Side-chain edits in a minibinder for an Aspergillus CENP-V/GFA protein

We start with a 63-residue minibinder that meets its target through the edge of its first strand and the side of its second helix. The target is a CENP-V/GFA domain-containing protein from Aspergillus, possibly just one domain of it. All structures here are predictions, and every effect comes from comparing computed interfaces, not from measurement.

Target sequence: MPYIGQCNCASVRISLPQPPANSVICHCTNCKKAGGGLFSVNYLVDENDMTVEDPNEVKKVYQDPNTRSGNKISRHFCSSCGSPLYTLTPGRPGKAFLKAPLFESIAPPSMAVFEEKQEAWAKVHL

Starting binder: MEGLRLVGASLNEDTGAALFRLRDEDGNIEEFDVPEDERDAFLEELAKYDPQAADPQAYLFIF

This is the structural model for those sequences.
Amino acid sequence: MPYIGQCNCASVRISLPQPPANSVICHCTNCKKAGGGLFSVNYLVDENDMTVEDPNEVKKVYQDPNTRSGNKISRHFCSSCGSPLYTLTPGRPGKAFLKAPLFESIAPPSMAVFEEKQEAWAKVHL
Amino acid sequence: MEGLRLVGASLNEDTGAALFRLRDEDGNIEEFDVPEDERDAFLEELAKYDPQAADPQAYLFIF
């Protein structure tokens, strides 16, 4: 069964062949700024498994040079509603970090990274 | 390391050391404070018992 998500305005739809078993939480500062939340929730997927439908051509890319690795990360987002969609990195060719909140049913996280950036007043228990 | 799986990672920005949080089969958390020059070896050893730790995407998020 395909697993289908969309940005807040529904202009961009992204689907996977099947729902992932687990997500990963990232507490890094860039994820907080990009999404406006305390962390991001991501599916680490093969880019070839993603089908991106953007009939109104509102998906845009921000090339983010401000990374720990020194790589420029490509942050794909909906320019109509601001929803973050997925990120790509030269450090992982062929992989995408797909934003799990685009989907109504979100797989639970199996791991959290950059936990040192987790806010002391809001704890995630895995 | 058998029976442990990685559930969290923290980085000490001053030293480069990582604190890895692993869950055992009983649900208890074990913490490993690993120096910067030993992080890759630690994750390689863990990958023999925890398939998630072998995932290259996990390395990207951690380091």

On the binder's first strand, V7, A9 and L11 form backbone hydrogen bonds along the target stretch from A112 to E116. Binder E13 and R21 make salt bridges with target K117 and E115, and binder R23 bonds to the backbone of target L126. On the helix, Q52 bonds to target S110, P56 and L60 meet target R92, and Q57 lies against target L44 and K95. Binder F61 rests among target C26, L44, F97 and V113. This design is our first parent sequence, and each mutant is compared with the parent sequence of the moment.

The first mutant, A9G/R23K, ranks lower. It cannot be placed reliably on the target, so we have no new contacts to read. Glycine may loosen the strand where it pairs with target A112, F114 and E115, or the shorter lysine may miss target L126.

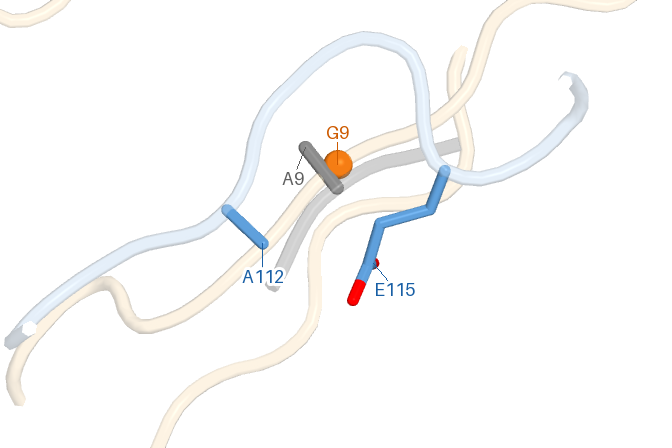
A9G beside target A112 and E115, with the old side chain gray, the new one orange and target residues blue. Each close-up shows one of several predicted models, with close polar atoms joined by dashes; the discussion ignores those that don't recur across predictions.

L11A/F63Y ranks worse, and its position on the target is uncertain. Binder L11 lies against target R68 in the parent sequence, while F63 only grazes it. Alanine would give up much of the leucine's surface, although the tyrosine's added hydroxyl could also matter.

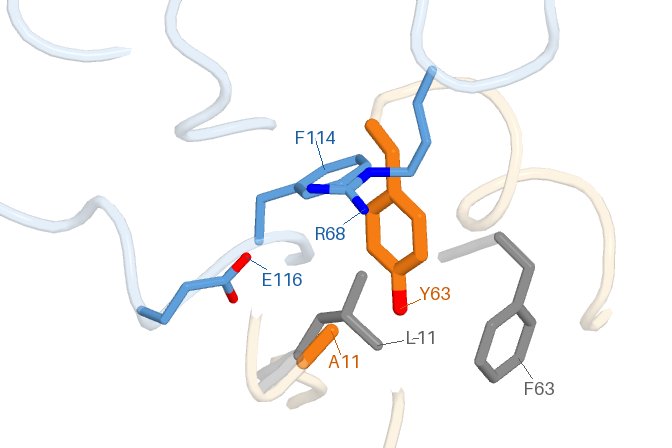
L11A/F63Y laid onto the parent sequence's pose, with target R68, F114 and E116.

With S10E/Q57F, the ranking hardly moves. Glutamate reaches target E115 and E116 more fully than serine does, but brings like charges together. Phenylalanine gives up the glutamine's contacts with target L44 and K95 and merely brushes M111. Gains and losses may cancel.

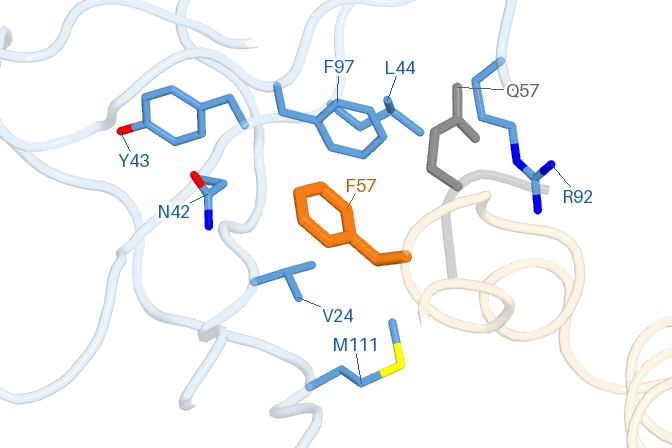
Q57F among target V24, L44, R92, F97 and M111.

Q52T/P56H is predicted to be tolerated, with no gain. The hydrogen bonds to target S110 and R92 disappear, while the histidine settles against target V24 and M111 and binder Y59 finds a bond to target N42. The helix appears to have more than one workable set of contacts.

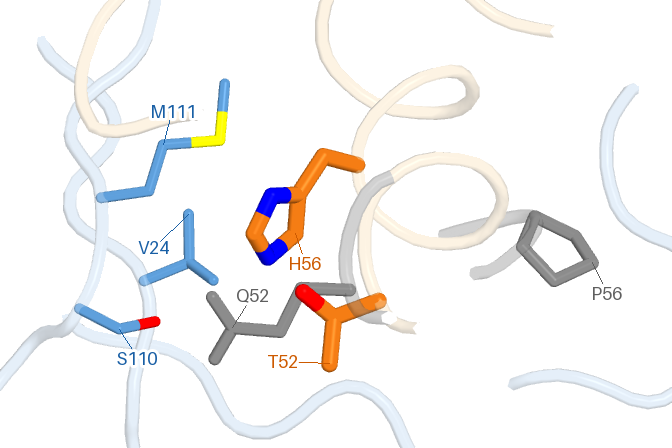
Q52T/P56H with target V24, S110 and M111, the old binder laid onto the new pose.

For S10A/Q57K, predicted binding is much weaker, and no dependable arrangement emerges. Serine barely engages the target, whereas Q57 sits by target L44 and K95. A lysine there could put a charge against a greasy side chain and beside another positive charge, but that is inference.

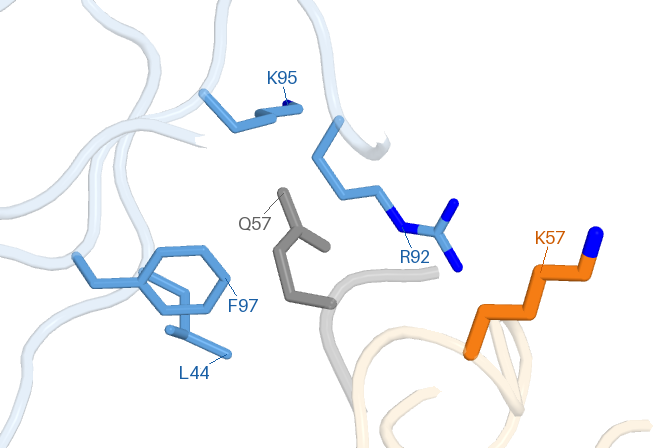
S10A/Q57K's lysine near target L44, R92, K95 and F97, laid onto the parent sequence's pose.

S10I/Q52H ranks far lower, with no trustworthy placement. Histidine might disturb the bond to target S110, but the threonine mutant loses that bond without penalty. The old contacts do not explain a drop this large.

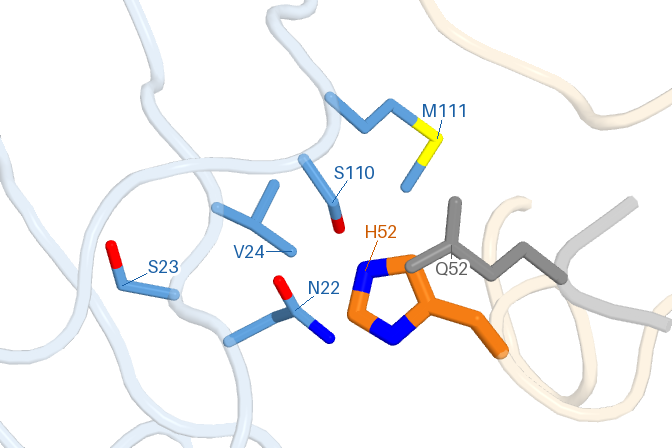
Q52H near target N22, S23, V24, S110 and M111.

P56V/Q57L ranks far better, and the binder shifts on the target. Valine trades the proline's backbone bond to target R92 for hydrophobic contact with V24, L44 and M111, and leucine also meets M111. Binder Y59 now touches target L44 and hydrogen-bonds to T87, while binder Q52 lets go of target S110. Covering this greasy patch with aliphatic side chains plausibly drives the gain, and removing proline may also help the helix. We cannot divide the credit, and both edits enter the parent sequence.

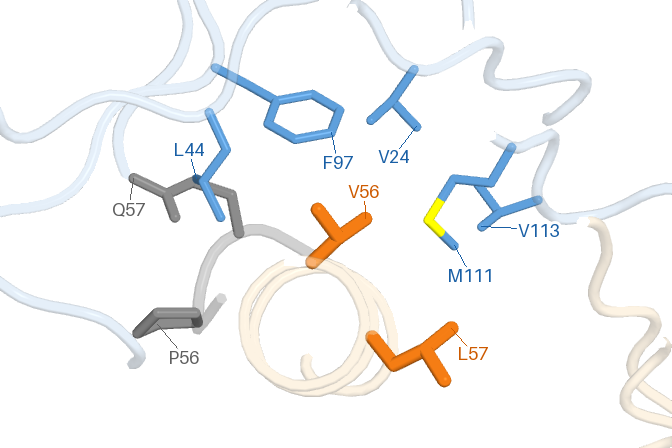
P56V/Q57L with target V24, L44, F97, M111 and V113, the old binder laid onto the new pose.

Next, A9N/I62D ranks lower. Asparagine keeps the strand pairing and adds a bond to the backbone of target F114. Aspartate gains a bond to target T89 but loses the isoleucine's contacts with N71 and R92, and binder R23 releases target L126. The new hydrogen bonds may not repay the cost of taking these polar groups out of water.

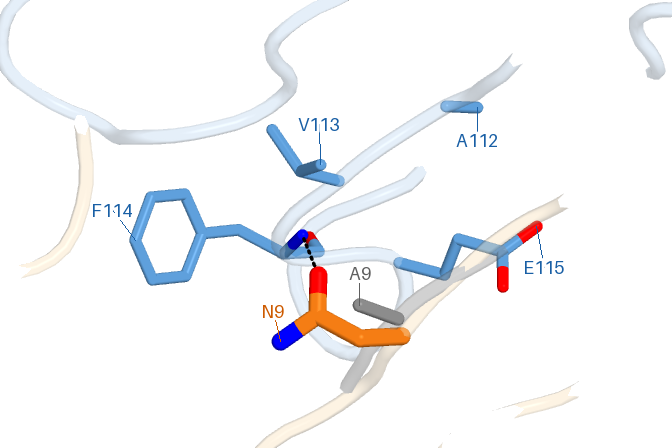
A9N beside target A112, V113, F114 and E115.

D55E/L60M is predicted to be advantageous. Glutamate preserves the aspartate's salt bridge with target R92 and, being one carbon longer, also lies against L44 and K95. Methionine keeps the leucine's contact with target V113 and exchanges F97 for F114, while binder A58 comes against target R92. Longer, flexible side chains seem to suit this surface, and the pair joins the parent sequence.

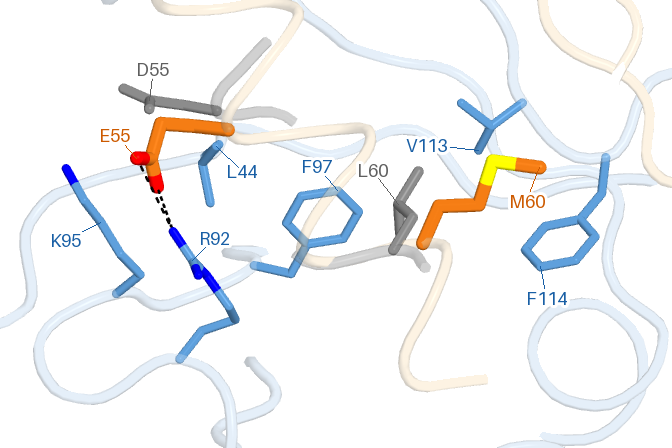
D55E/L60M among target L44, R92, K95, F97, V113 and F114.

Predicted binding is weaker for E13V/E55A. Valine forfeits the salt bridge to target K117, though it also removes a like charge near E116. Alanine loses the bridge to target R92 and the contact with K95, and scarcely reaches L44. The lost charge pairs are a likely cause, but we cannot say which matters more.

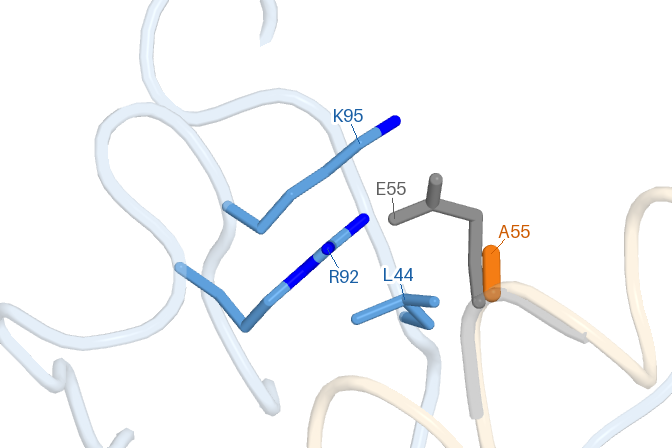
E55A with target L44, R92 and K95.

A9Y/M60W ranks worse. Tyrosine retains the backbone bonds and adds contact with target V113 and F114. Tryptophan extends the methionine's reach to target C26, C31 and F97, while binder I62 loses target N71. Touching more of the target does not help here, perhaps because two large rings crowd around the same target residues.

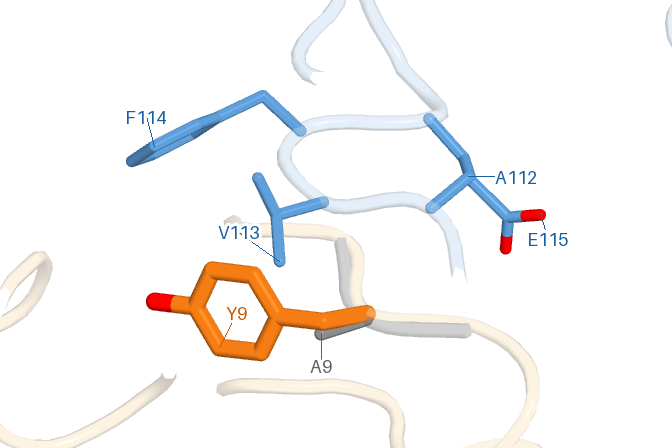
A9Y beside target A112, V113, F114 and E115.

R21W/F61L is predicted to be very damaging. Tryptophan still lies against target E115 but cannot replace the arginine's salt bridge. Binder F61 only skims target S69 in this parent sequence, and leucine gains a backbone bond to target R68. The lost charge pair is the visible suspect, though F61 could also matter to the binder's own fold.

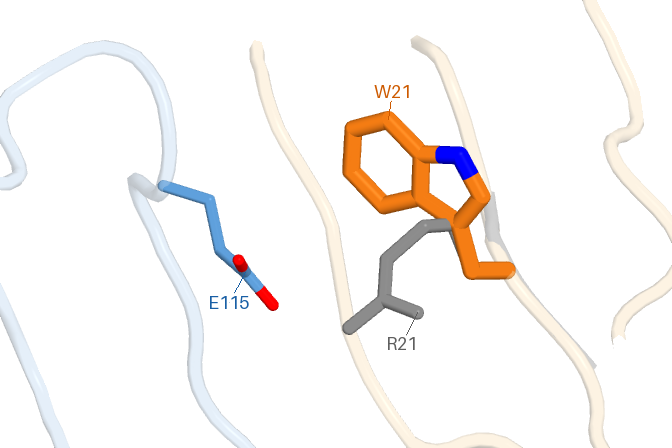
R21W against target E115.

L11I/Y59V leaves the ranking about level. Isoleucine keeps the backbone bond to target E116 and moves its side-chain contact from R68 to F114. Valine loses the tyrosine's bonds to target T87 and its contact with T89, but stays against R92 and F97. This suggests that the tyrosine's hydrogen bonds are dispensable.

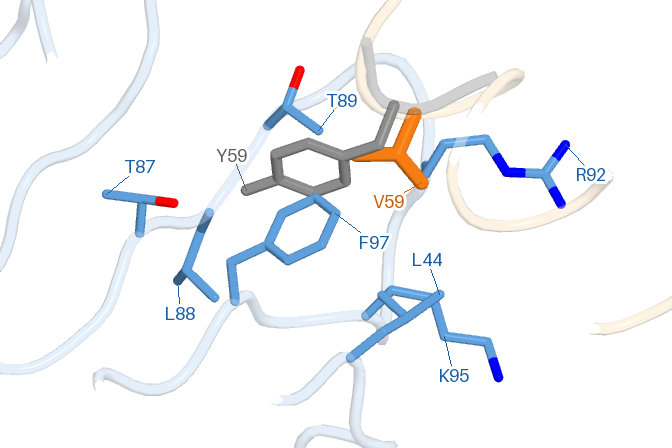
Y59V among target L44, T87, T89, R92, K95 and F97.

L11Y/M60P is also predicted to be tolerated. Tyrosine leaves target R68 for F114 and E116 and keeps the backbone bond. Proline has no lasting target contact, so the methionine's hold on V113 and F114 is gone. The tyrosine may compensate, as may a new salt bridge from binder E55 to target K95.

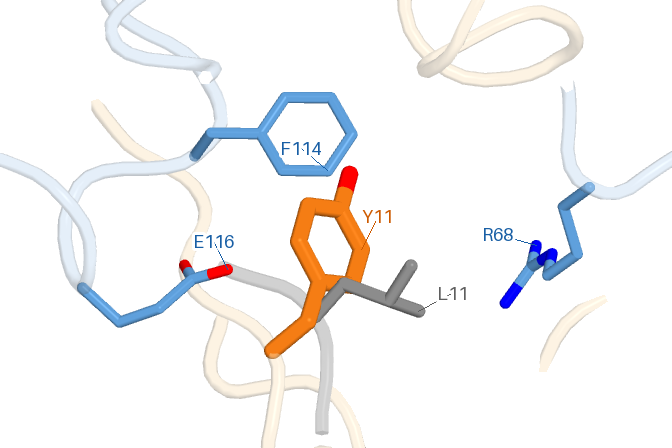
L11Y with target R68, F114 and E116.

The mutant L6F/R21E ranks lower. Phenylalanine meets target M111 just as leucine does, but glutamate turns the salt bridge with target E115 into a meeting of like charges. Binder R23 also loses target L126. Both mutants that replace R21 fall, which supports a role for its positive charge without isolating it.

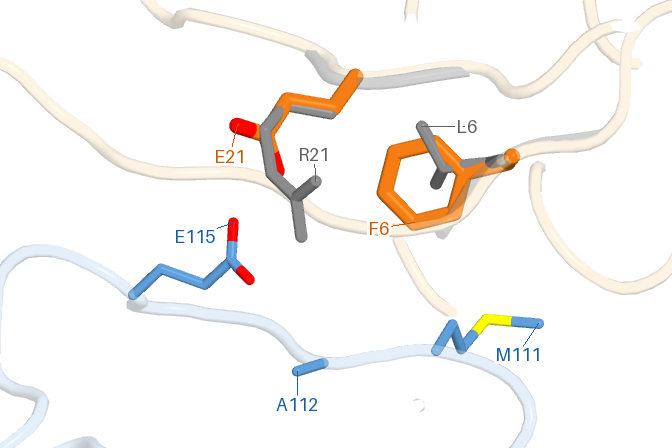
L6F/R21E with target M111, A112 and E115.

S10R/I62S makes no clear difference to predicted binding. Arginine lies along target E115 and E116 without forming a salt bridge. Serine keeps the backbone bond to target S69, adds hydrogen bonds to N71 and T89, and trades contact with R92 for G91. A small polar residue seems acceptable among these loops.

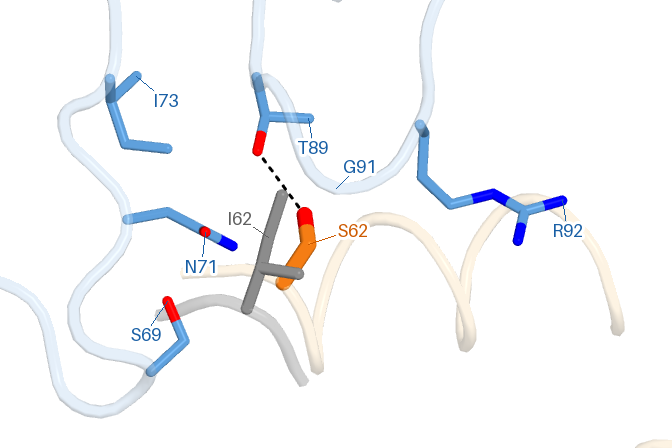
I62S among target S69, N71, I73, T89, G91 and R92.

Y59M/I62S ranks higher. Methionine drops the bonds to target T87, keeps contact with T89, R92 and F97, and reaches L44. Serine bonds through its backbone to target S69, N71 and T89, and binder F63 comes against target F97. Since the serine brings no gain alongside S10R, the methionine or the combination is the likelier source, perhaps because a flexible chain lets the helix end settle. Both edits pass into the parent sequence.

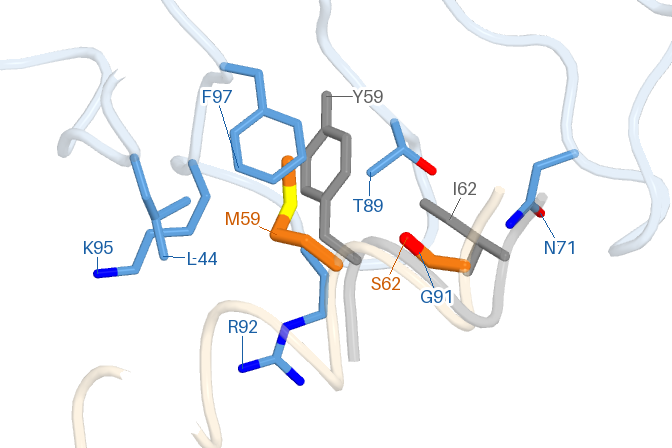
Y59M/I62S among target L44, N71, T89, G91, R92, K95 and F97.

A53G/V56N is predicted to be damaging. Position 53 only grazes target M111 with either residue. Asparagine stays against target V24 and M111 but loses the valine's contact with L44. A polar amide probably suits this patch less well than valine, and glycine may also weaken the helix.

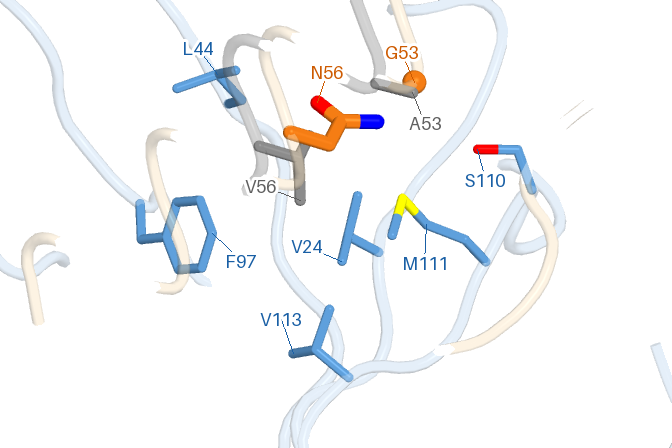
A53G/V56N with target V24, L44, F97, S110, M111 and V113.

With L57H/A58S, predicted binding is far weaker. Histidine presses against target M111 and V113, which leucine touches only lightly, and serine draws back from target R92. Binder E55, V56 and M59 lose contact with target K95, L44 and T89, respectively. A polar ring against hydrophobic residues may be unseating the helix, though the serine could contribute.

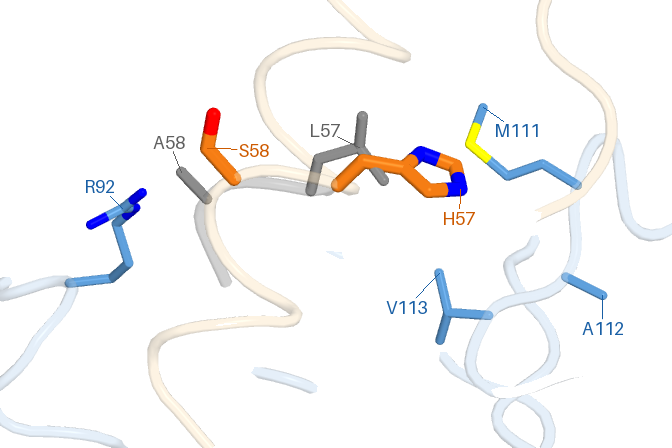
L57H/A58S with target R92, M111, A112 and V113.

The best design is therefore D55E/P56V/Q57L/Y59M/L60M/I62S. It ranks far higher than the start, its interface is predicted with confidence, and all its edits lie in the second helix.

Final binder: MEGLRLVGASLNEDTGAALFRLRDEDGNIEEFDVPEDERDAFLEELAKYDPQAAEVLAMMFSF

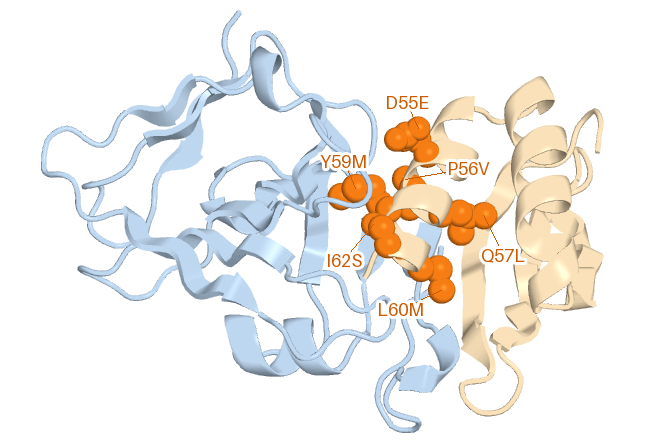
The final complex, with the target pale blue, the binder pale orange and the side chains that differ from the start as orange spheres.

So what does this target want? The predictions favor a binder strand paired with target A112 through E116, with alanine kept at binder position 9. Position 11 accepts leucine, isoleucine or tyrosine. They favor complementary charges, with binder R21 facing target E115, binder E55 facing target R92 and binder E13 facing target K117.

On the helix, the predictions favor aliphatic side chains for the target's hydrophobic surface: valine at 56 and leucine at 57 toward V24, L44 and M111, and methionine at 59 toward L44 and F97. Methionine at 60 suits target V113 and F114, though that contact appears replaceable. At the helix end, serine at 62 and the backbone of F63 bond to the target's loops.

With the caution that every edit comes paired with another, the predictions argue against replacing binder A9 or R21, removing the binder's salt bridges, putting asparagine at 56 or lysine or histidine at 57, and adding bulk simply to touch more of the target.